A binder for this helix-turn-helix protein from the Rhizobium/Agrobacterium group faced a surface of mixed chemistry. Leucine, isoleucine and valine side chains lay among arginines and acidic residues, so covering the hydrophobic patches also meant accommodating nearby charges of both signs.

Target sequence: MGHVHRSTLEINMDQIKFEDAPTGAETRTGVSVRIARIAKGYSLEDLAIATGLTEAEILAVEDGLTVDAHHVQRIEHALS

Starting nanobody: QVQLQESGGGLVQAGGSLRLSCAASAASISGYRVGWYRQAPGKERAAAAAAYSDGTTAAADSVKGRFTISRDNAKNTVYLQMNSLKPEDTAVYYCAASSDSGAEYDYWGQGTQVTVSS

Folding the sequences together gives this model.
Amino acid sequence: MGHVHRSTLEINMDQIKFEDAPTGAETRTGVSVRIARIAKGYSLEDLAIATGLTEAEILAVEDGLTVDAHHVQRIEHALS
Amino acid sequence: QVQLQESGGGLVQAGGSLRLSCAASAASISGYRVGWYRQAPGKERAAAAAAYSDGTTAAADSVKGRFTISRDNAKNTVYLQMNSLKPEDTAVYYCAASSDSGAEYDYWGQGTQVTVSS
């Protein structure tokens, strides 16, 4: 049984598979965006309307697939 | 609950193609968001492509037009078709799954090595 460690680690140990693989900044930002959207109860369609982005563009940000800072900024602003 | 196993990796020359498979077991992959991630030596893990339960797909800008993710729910498998491979695509490729409402991917495969020689 494996478990992904968070970047701010508690010291636990040798038995964890799938260990502290570093996660890139785009993925971390995307996870934060997804968490925020879900917490506000927005659908992808709701966020698309609020941002003027397509659902595909939003998904690309949430899954860390895009480096387009303008898309990230519009989404973060709409969720703030 | 769902268990994932990648296959299809290997050594290929630049310009070549590979198709990776992510076979799911212990539960149906239907209804899951599935992503492909990759990690090159000394680099952070990065998303390469994702497929959603509604049929929507996306690919990272660095691989757009070259990588295509697809899902076959009847075979309980997700594929990553990789064309026009470059040496910088060399990495261990992982598939991962979560519900569409999940913030992070909960289930990960063990990885399959892709090596692209120049």
């Amino acid at each position: 049984m494996g478990h992904v460690h968070r970047s701010t680690l508690e010291i636990n140990m040798d038995q964890i598979k799938f260990e502290d693989a570093p996660t890139g900044a785009e993925t971390r930002t995307g996870v934060s965006v997804r968490i925020a959207r879900i917490a506000k109860g927005y659908s992808l369609e709701d966020l698309a309307i609020a941002t003027g982005l397509t659902e595909a563009e939003i998904l690309a940000v949430e899954d860390g697939l895009t480096v387009d800072a303008h898309h990230v900024q519009r989404i973060e602003h709409a969720l703030s | 609950q769902v268990q994932l196993q990648e296959s299809g990796g290997g050594l290929v020359q630049a310009g070549g193609s590979l198709r990776l498979s992510c076979a799911a077991s212990a539960a149906s992959i239907s209804g899951y968001r599935v992503g492909w991630y990759r990690q090159a030596p000394g680099k952070e893990r990065a998303a390469a492509a994702a497929a959603y339960s509604d049929g929507t797909t996306a690919a990272a800008d660095s691989v757009k037009g070259r990588f295509t993710i697809s899902r076959d729910n009847a075979k309980n498998t997700v594929y990553l078709q990789m064309n026009s491979l470059k040496p910088e695509d060399t990495a261990v490729y992982y598939c991962a799954a979560s519900s569409d409402s999940g913030a992070e991917y909960d289930y990960w495969g063990q990885g399959t090595q892709v090596t692209v020689s120049s």

All structures and effects here were computed, with each outcome decided by a modelled interface and none by experiment. Numbering runs sequentially along each chain, without an antibody scheme, and every replacement was in the binder.

At the start, the binder's Arg33 in CDR1 formed a salt bridge with target Asp63, which also took hydrogen bonds from Tyr52 in CDR2 and Tyr105 in CDR3. Binder Ala103 and Glu104 rested against target Ile35 and Val31, while the framework held the target's loops around Gly24 and Leu65.

The first design, A50D+A103T, was predicted to diminish binding sharply. Ala50 in CDR2 had grazed target Asp63 and Leu65, and Ala103 in CDR3 had met Ile35, but the variant could not be placed reliably. A carboxylate beside target Asp63 was a plausible liability, although the threonine could also have contributed.

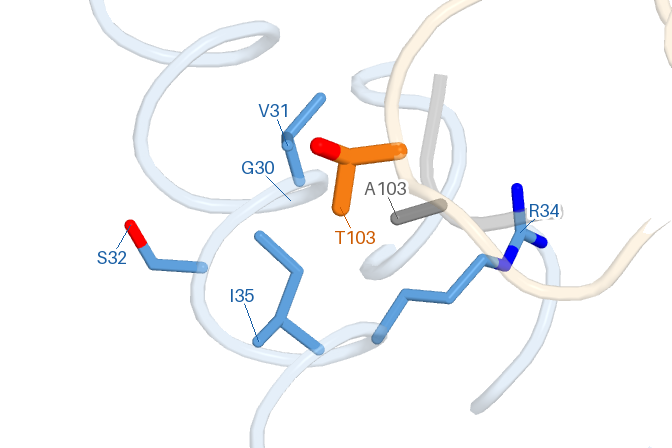
A103T is laid onto the earlier pose near target Val31, Arg34 and Ile35, with the old side chain gray, the new one orange and target residues blue. Here and below, any dashes link polar atoms that lie close in one sampled model; only those that persist from model to model count as bonds in the text.

With R33Y+S101R, predicted affinity held about level. Tyr33 gave up the salt bridge to target Asp63 and lay against Leu59, while Arg101 in CDR3 took over that bridge, despite coming close to target Arg34. The pose shifted, and binder Tyr105 lost its hydrogen bond as Tyr52 gained bonds to the target backbone. The exchanges apparently balanced, and the starting design remained the running best.

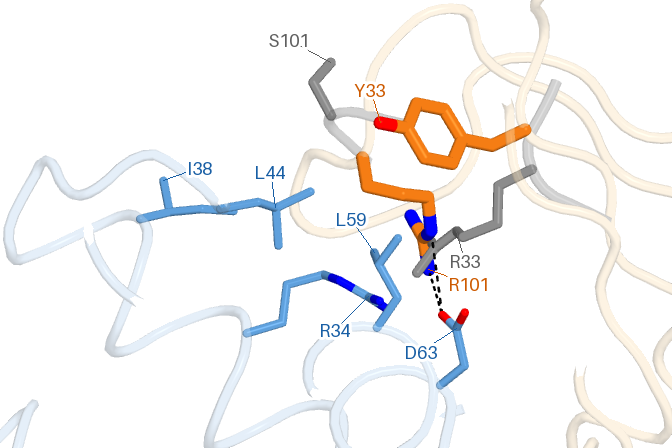
R33Y and S101R are shown with target Arg34, Leu59 and Asp63.

S101A+Y105S lowered predicted affinity. No dependable pose emerged. Binder Ser101 had only brushed target Ile38, whereas Tyr105 had hydrogen-bonded to Asp63, so shortening the tyrosine seemed the likelier cause.

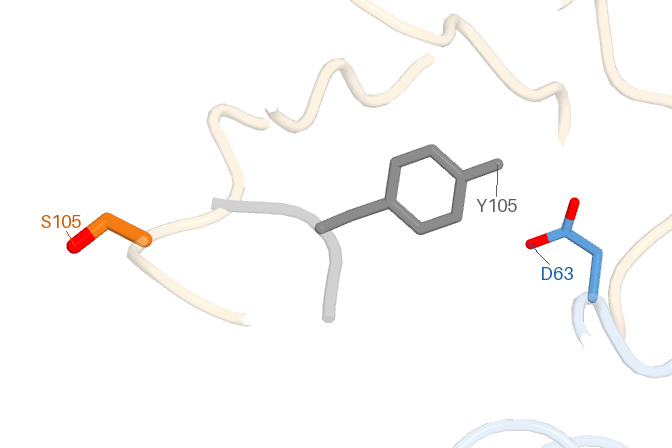
Y105S is laid onto the earlier pose beside target Asp63.

A59S+G102P left predicted binding essentially unchanged. Ser59 in CDR2 skimmed target Leu65 as the alanine had, and Pro102 in CDR3 lost the glycine's faint contact with Arg34. In a shifted pose, binder Arg33 and Tyr52 gained packing while Asp61 and Ala103 lost contacts. Neither replacement was kept.

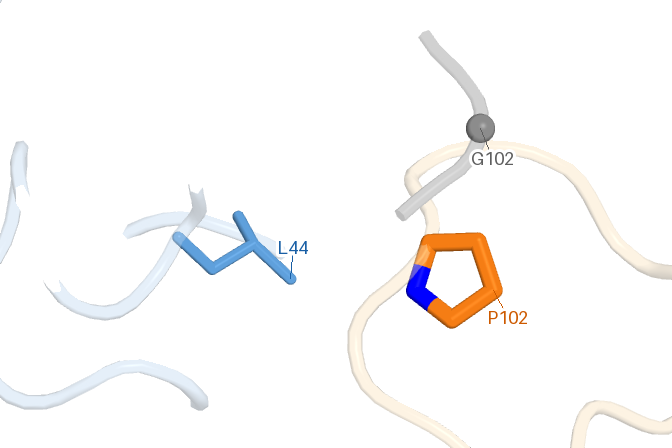
G102P is shown with target Leu44.

Y52K+T57S, both in CDR2, was predicted to boost binding and became the running best. Lys52 left the tyrosine's contacts with target Leu59 and Asp63 and reached Leu44, while Ser57 came lightly against target Ala56 and Leu59. Binder Thr56 also settled against target Glu55. A flexible lysine may have let the loop fit more closely, though the two replacements could not be separated.

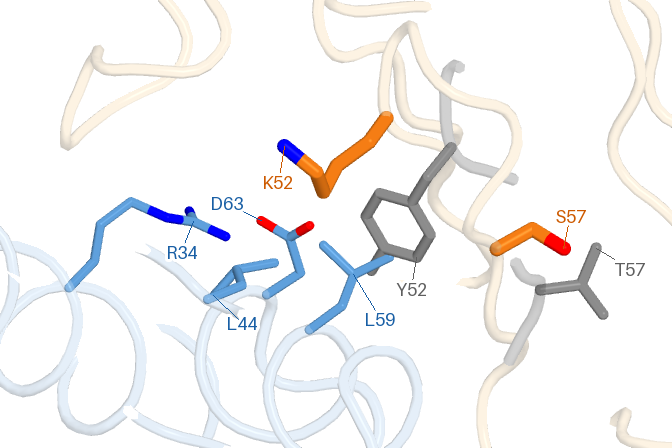
Y52K and T57S are shown with target Arg34, Leu44, Leu59 and Asp63.

Predicted affinity fell steeply with K52M+Y105R. The complex was too uncertain to reveal new contacts. Methionine removed the charge from the side chain touching target Leu44, and arginine replaced the ring lying against Asp63. Pairing that aspartate with a positive charge might have looked attractive, but it brought no benefit in this combination.

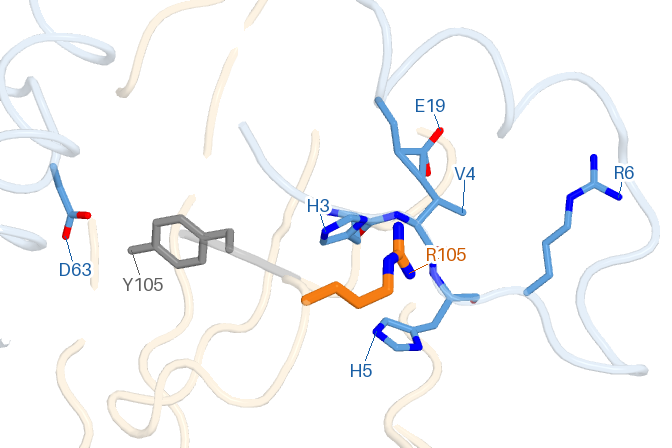
Y105R is laid onto the earlier pose near target His5, Arg6, Glu19 and Asp63.

For A103V+Y105F, the prediction was diminished binding. Val103 added target Val31 to the existing Ile35 contact, and the pose moved. Phe105 still lay against target Asp63 but had no hydroxyl to bond with it. The lost hydrogen bond offered one explanation, and crowding by the branched valine another.

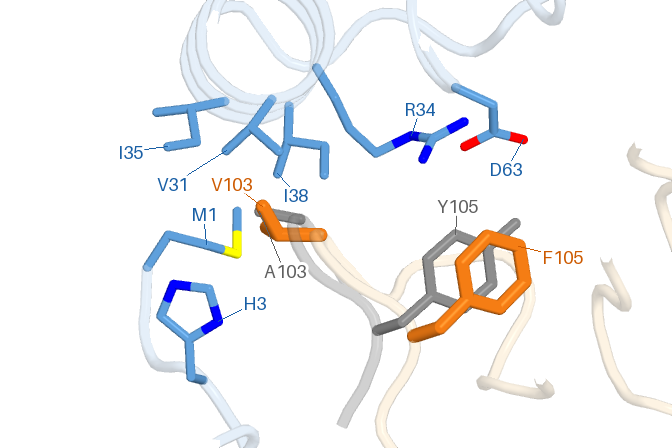
A103V and Y105F are shown with target Val31, Ile35 and Asp63.

S57L+D106N brought a fall in predicted affinity. Leu57 engaged target Ala56 and Leu59 no more firmly than serine, and Asn106 in CDR3 lost marginal contacts with the target's His3, Val4 and His5. Neighbouring CDR2 residues actually gained packing against target Leu59, so the contacts gave no clear explanation.

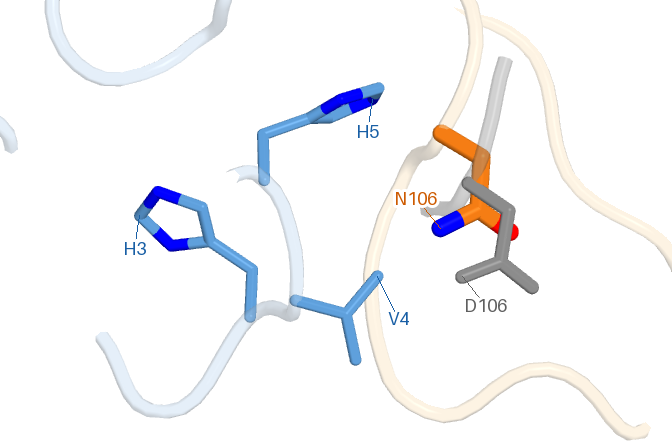
D106N is shown with target His3, Val4 and His5.

S101A+Y105W was predicted to weaken binding greatly. It produced no trustworthy pose. The same alanine had accompanied Y105S, so its share remained unknown, but tryptophan's larger ring may have been unable to reproduce the tyrosine's fit and hydrogen bond at target Asp63.

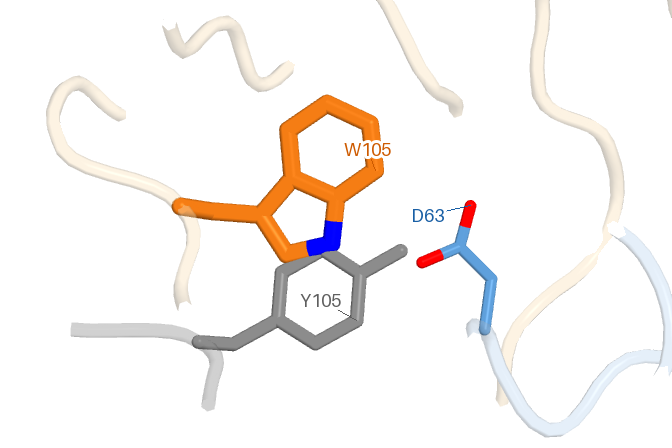
Y105W is shown beside target Asp63.

With S101D alone, predicted affinity rose, giving a new running best. Where serine had merely brushed target Ile38, Asp101 sat against it and formed a salt bridge with Arg37. Binder Arg33 also moved its packing from target Arg34 to Asp63, and Lys52 reached Leu59. The gain belonged to this one replacement, most plausibly because it supplied a counter-charge to the target's basic patch.

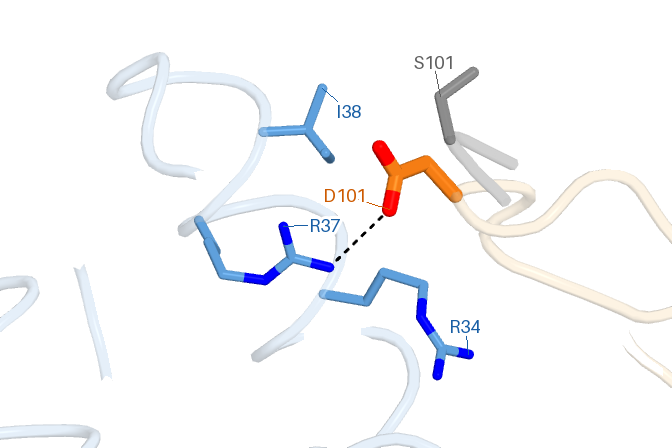
S101D is shown with target Arg34, Arg37 and Ile38.

S57E+D100T caused a large drop in predicted affinity. Glu57 stayed at the edge of target Ala56 and Leu59, and Thr100 in CDR3 lost a faint contact with Arg34. Binder Asp101, though unchanged, lost its bridge to target Arg37. Altering its neighbour may have disturbed the loop, and the new acid near target Glu55 may have added a cost.

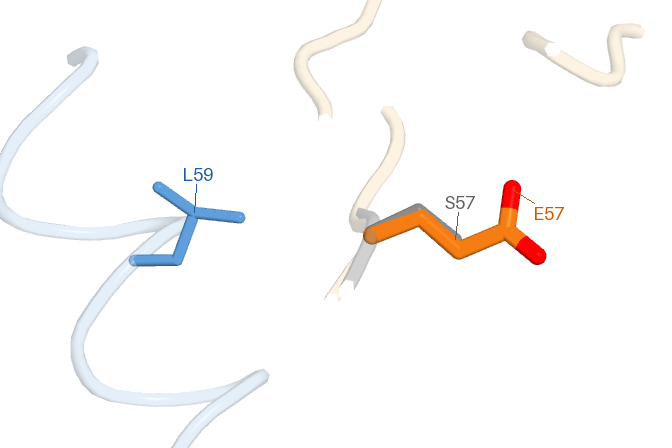
S57E is shown near target Leu59, with the old binder laid onto the new pose.

S57D+D101F was expected to diminish binding severely. Asp57 made only the light contacts that serine had, while Phe101 gave up the bridge to target Arg37 and scarcely reached Ile38. A large hydrophobic ring seemed a poor substitute for the charge, although the acid at binder position 57 could have shared the blame.

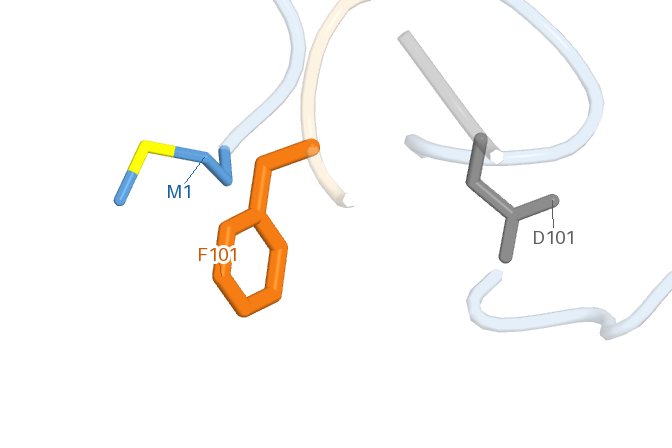
D101F is shown with target Met1, with the old binder laid onto the new pose.

On its own, D101T lowered predicted affinity. Threonine lost the salt bridge with target Arg37 and kept only a glancing contact with Ile38. Since it is polar and close to aspartate in size, the result pointed to the carboxylate as the useful feature.

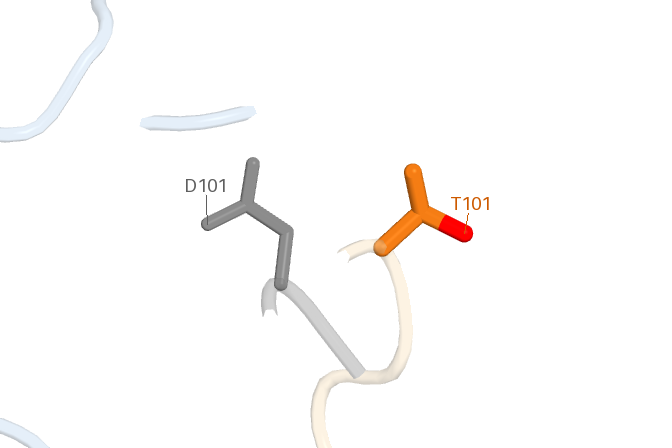
D101T is shown with the old binder laid onto the new pose and no target residue near enough to draw.

The single replacement A50L was predicted to diminish binding heavily. Binder Ala50 had by then been nestled against target Asp63, and with leucine no convincing complex formed. Together with the earlier design containing A50D, this suggested little room for more than a methyl group.

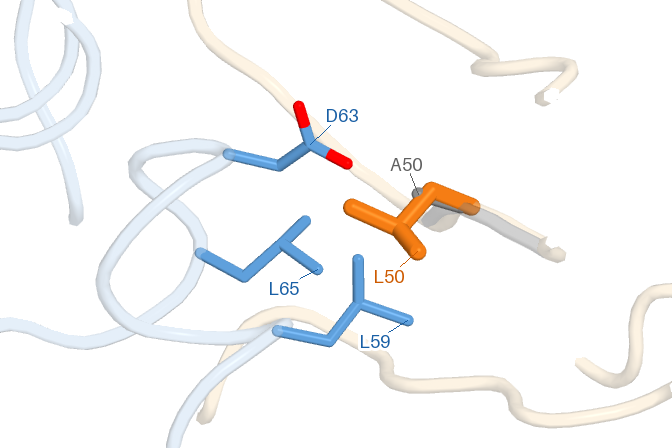
A50L is laid onto the earlier pose among target Leu59, Asp63 and Leu65.

Under A58W+Y105L, predicted affinity plunged. The binder again had no reliable placement. Tryptophan introduced bulk where Ala58 in CDR2 had met target Ala60, and leucine removed both the ring and the hydroxyl that had served Asp63. Either could have been enough.

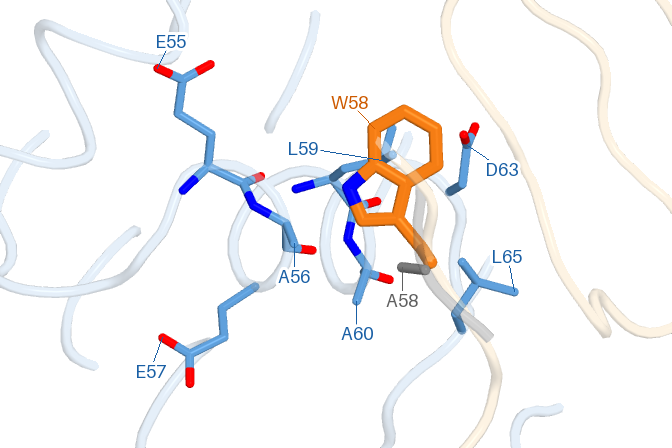
A58W is laid onto the earlier pose near target Ala56, Leu59, Ala60 and Leu65.

K52D+S57T was predicted to reduce binding. Asp52 still touched target Leu44 but lost Leu59 and brought its negative charge close to Glu55, while Thr57 remained peripheral. The pose shifted, and although binder Thr56 gained a hydrogen bond to target Glu55, the bridge from Asp101 to target Arg37 broke. Charge repulsion in CDR2 may have displaced the binder.

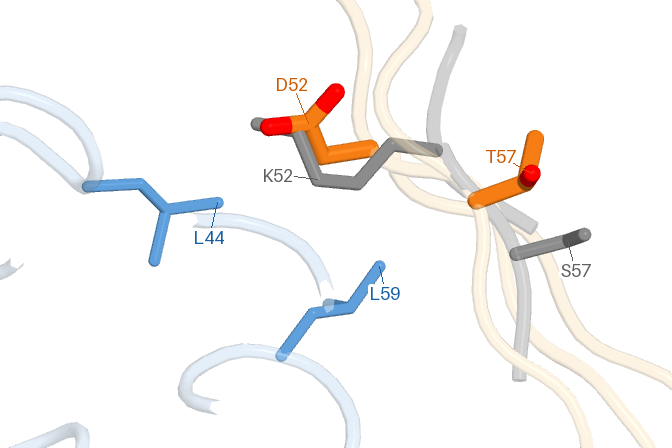
K52D and S57T are shown with target Leu44 and Leu59.

A58M by itself sent predicted affinity far down. Methionine kept the contact with target Ala60 and added Ala56, so the contacts alone did not account for the loss. As with the design containing A58W, a large side chain may have hindered close approach to this helix.

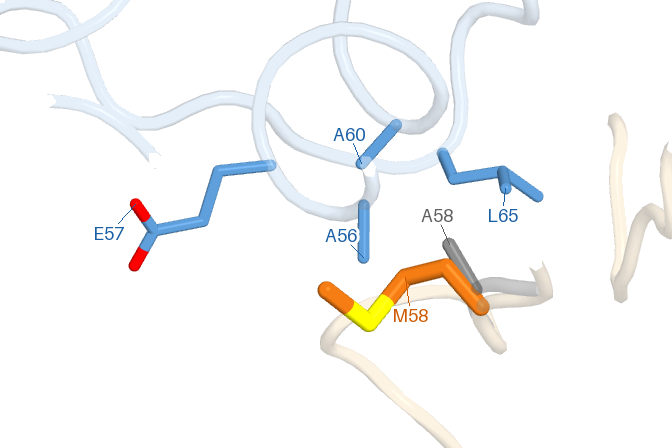
A58M is shown near target Ala56, Glu57, Ala60 and Leu65, with the old binder laid onto the new pose.

Predicted binding declined with T56H+E104Q. His56 in CDR2 kept target Glu55 but lost Ala56, and Gln104 in CDR3 left Val31 for Ile16. Both gave up contacts with the target's helices, and either might have been responsible.

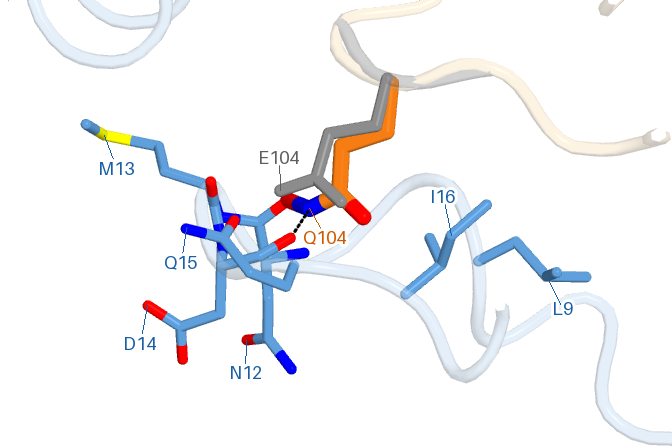
E104Q is shown near target Met13, Gln15 and Ile16, with the old binder laid onto the new pose.

K52R+A103P raised predicted affinity and became the running best. Arg52 kept the contacts with target Leu44 and Leu59, despite approaching the like charge of Arg37. Pro103 stayed against target Ile35 and gained a backbone hydrogen bond to Arg34, and binder Ala50 picked up target Leu59. Proline may have stiffened CDR3 with its carbonyl suitably oriented, but neither replacement was tested alone.

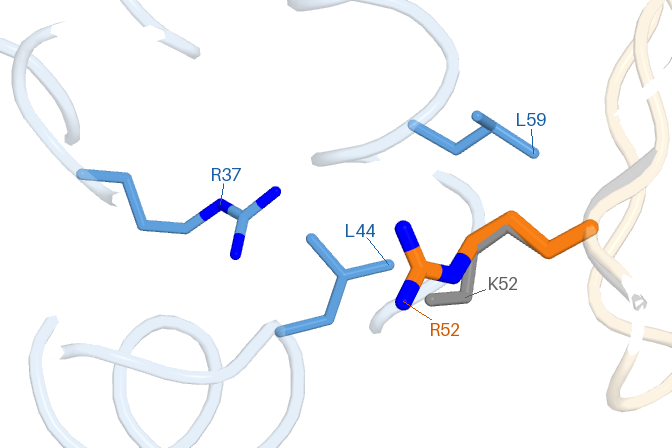
K52R is shown with target Arg37, Leu44 and Leu59, with the old binder laid onto the new pose.

That design was the best overall. It carried Y52R+T57S+S101D+A103P, had a confidently modelled interface, and was predicted to bind far better than the starting nanobody.

Final sequence: QVQLQESGGGLVQAGGSLRLSCAASAASISGYRVGWYRQAPGKERAAAAAARSDGTSAAADSVKGRFTISRDNAKNTVYLQMNSLKPEDTAVYYCAASSDDGPEYDYWGQGTQVTVSS

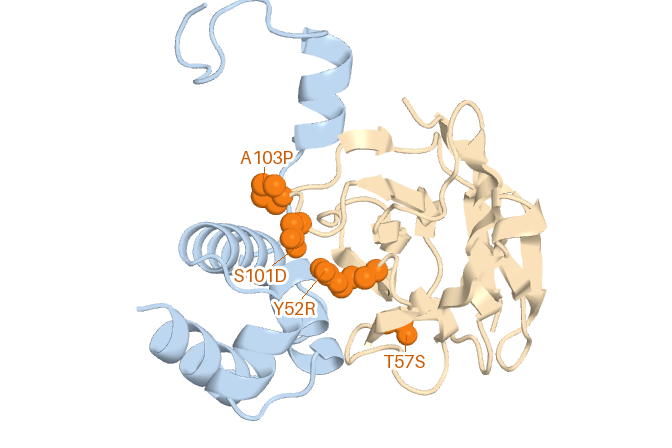
The final complex is shown with the target pale blue, the binder pale orange and the side chains that differ from the start as orange spheres.

For this target, the predictions favored an acid at binder position 101, paired with target Arg37 and resting against Ile38. They also favored keeping binder Arg33 and Tyr105 around target Asp63. Every design that replaced Tyr105 lost predicted affinity, though each carried a second change. With weaker evidence, they favored a long, basic side chain at binder position 52 across target Leu44 and Leu59, and proline at 103 beside target Arg34 and Ile35.

The CDR2 face fared best with small residues: alanine at 50 and 58, each supported by a single replacement, and more tentatively Thr56 and Ser57. The framework's Glu44, Arg45, Ala47, Ala60, Asp61 and Trp108 supplied further contacts but were never varied. The predictions argued against bulk at binder positions 50 and 58, against removing the charge at 101 and, less firmly, against new acids in CDR2 near target Glu55 and Asp63.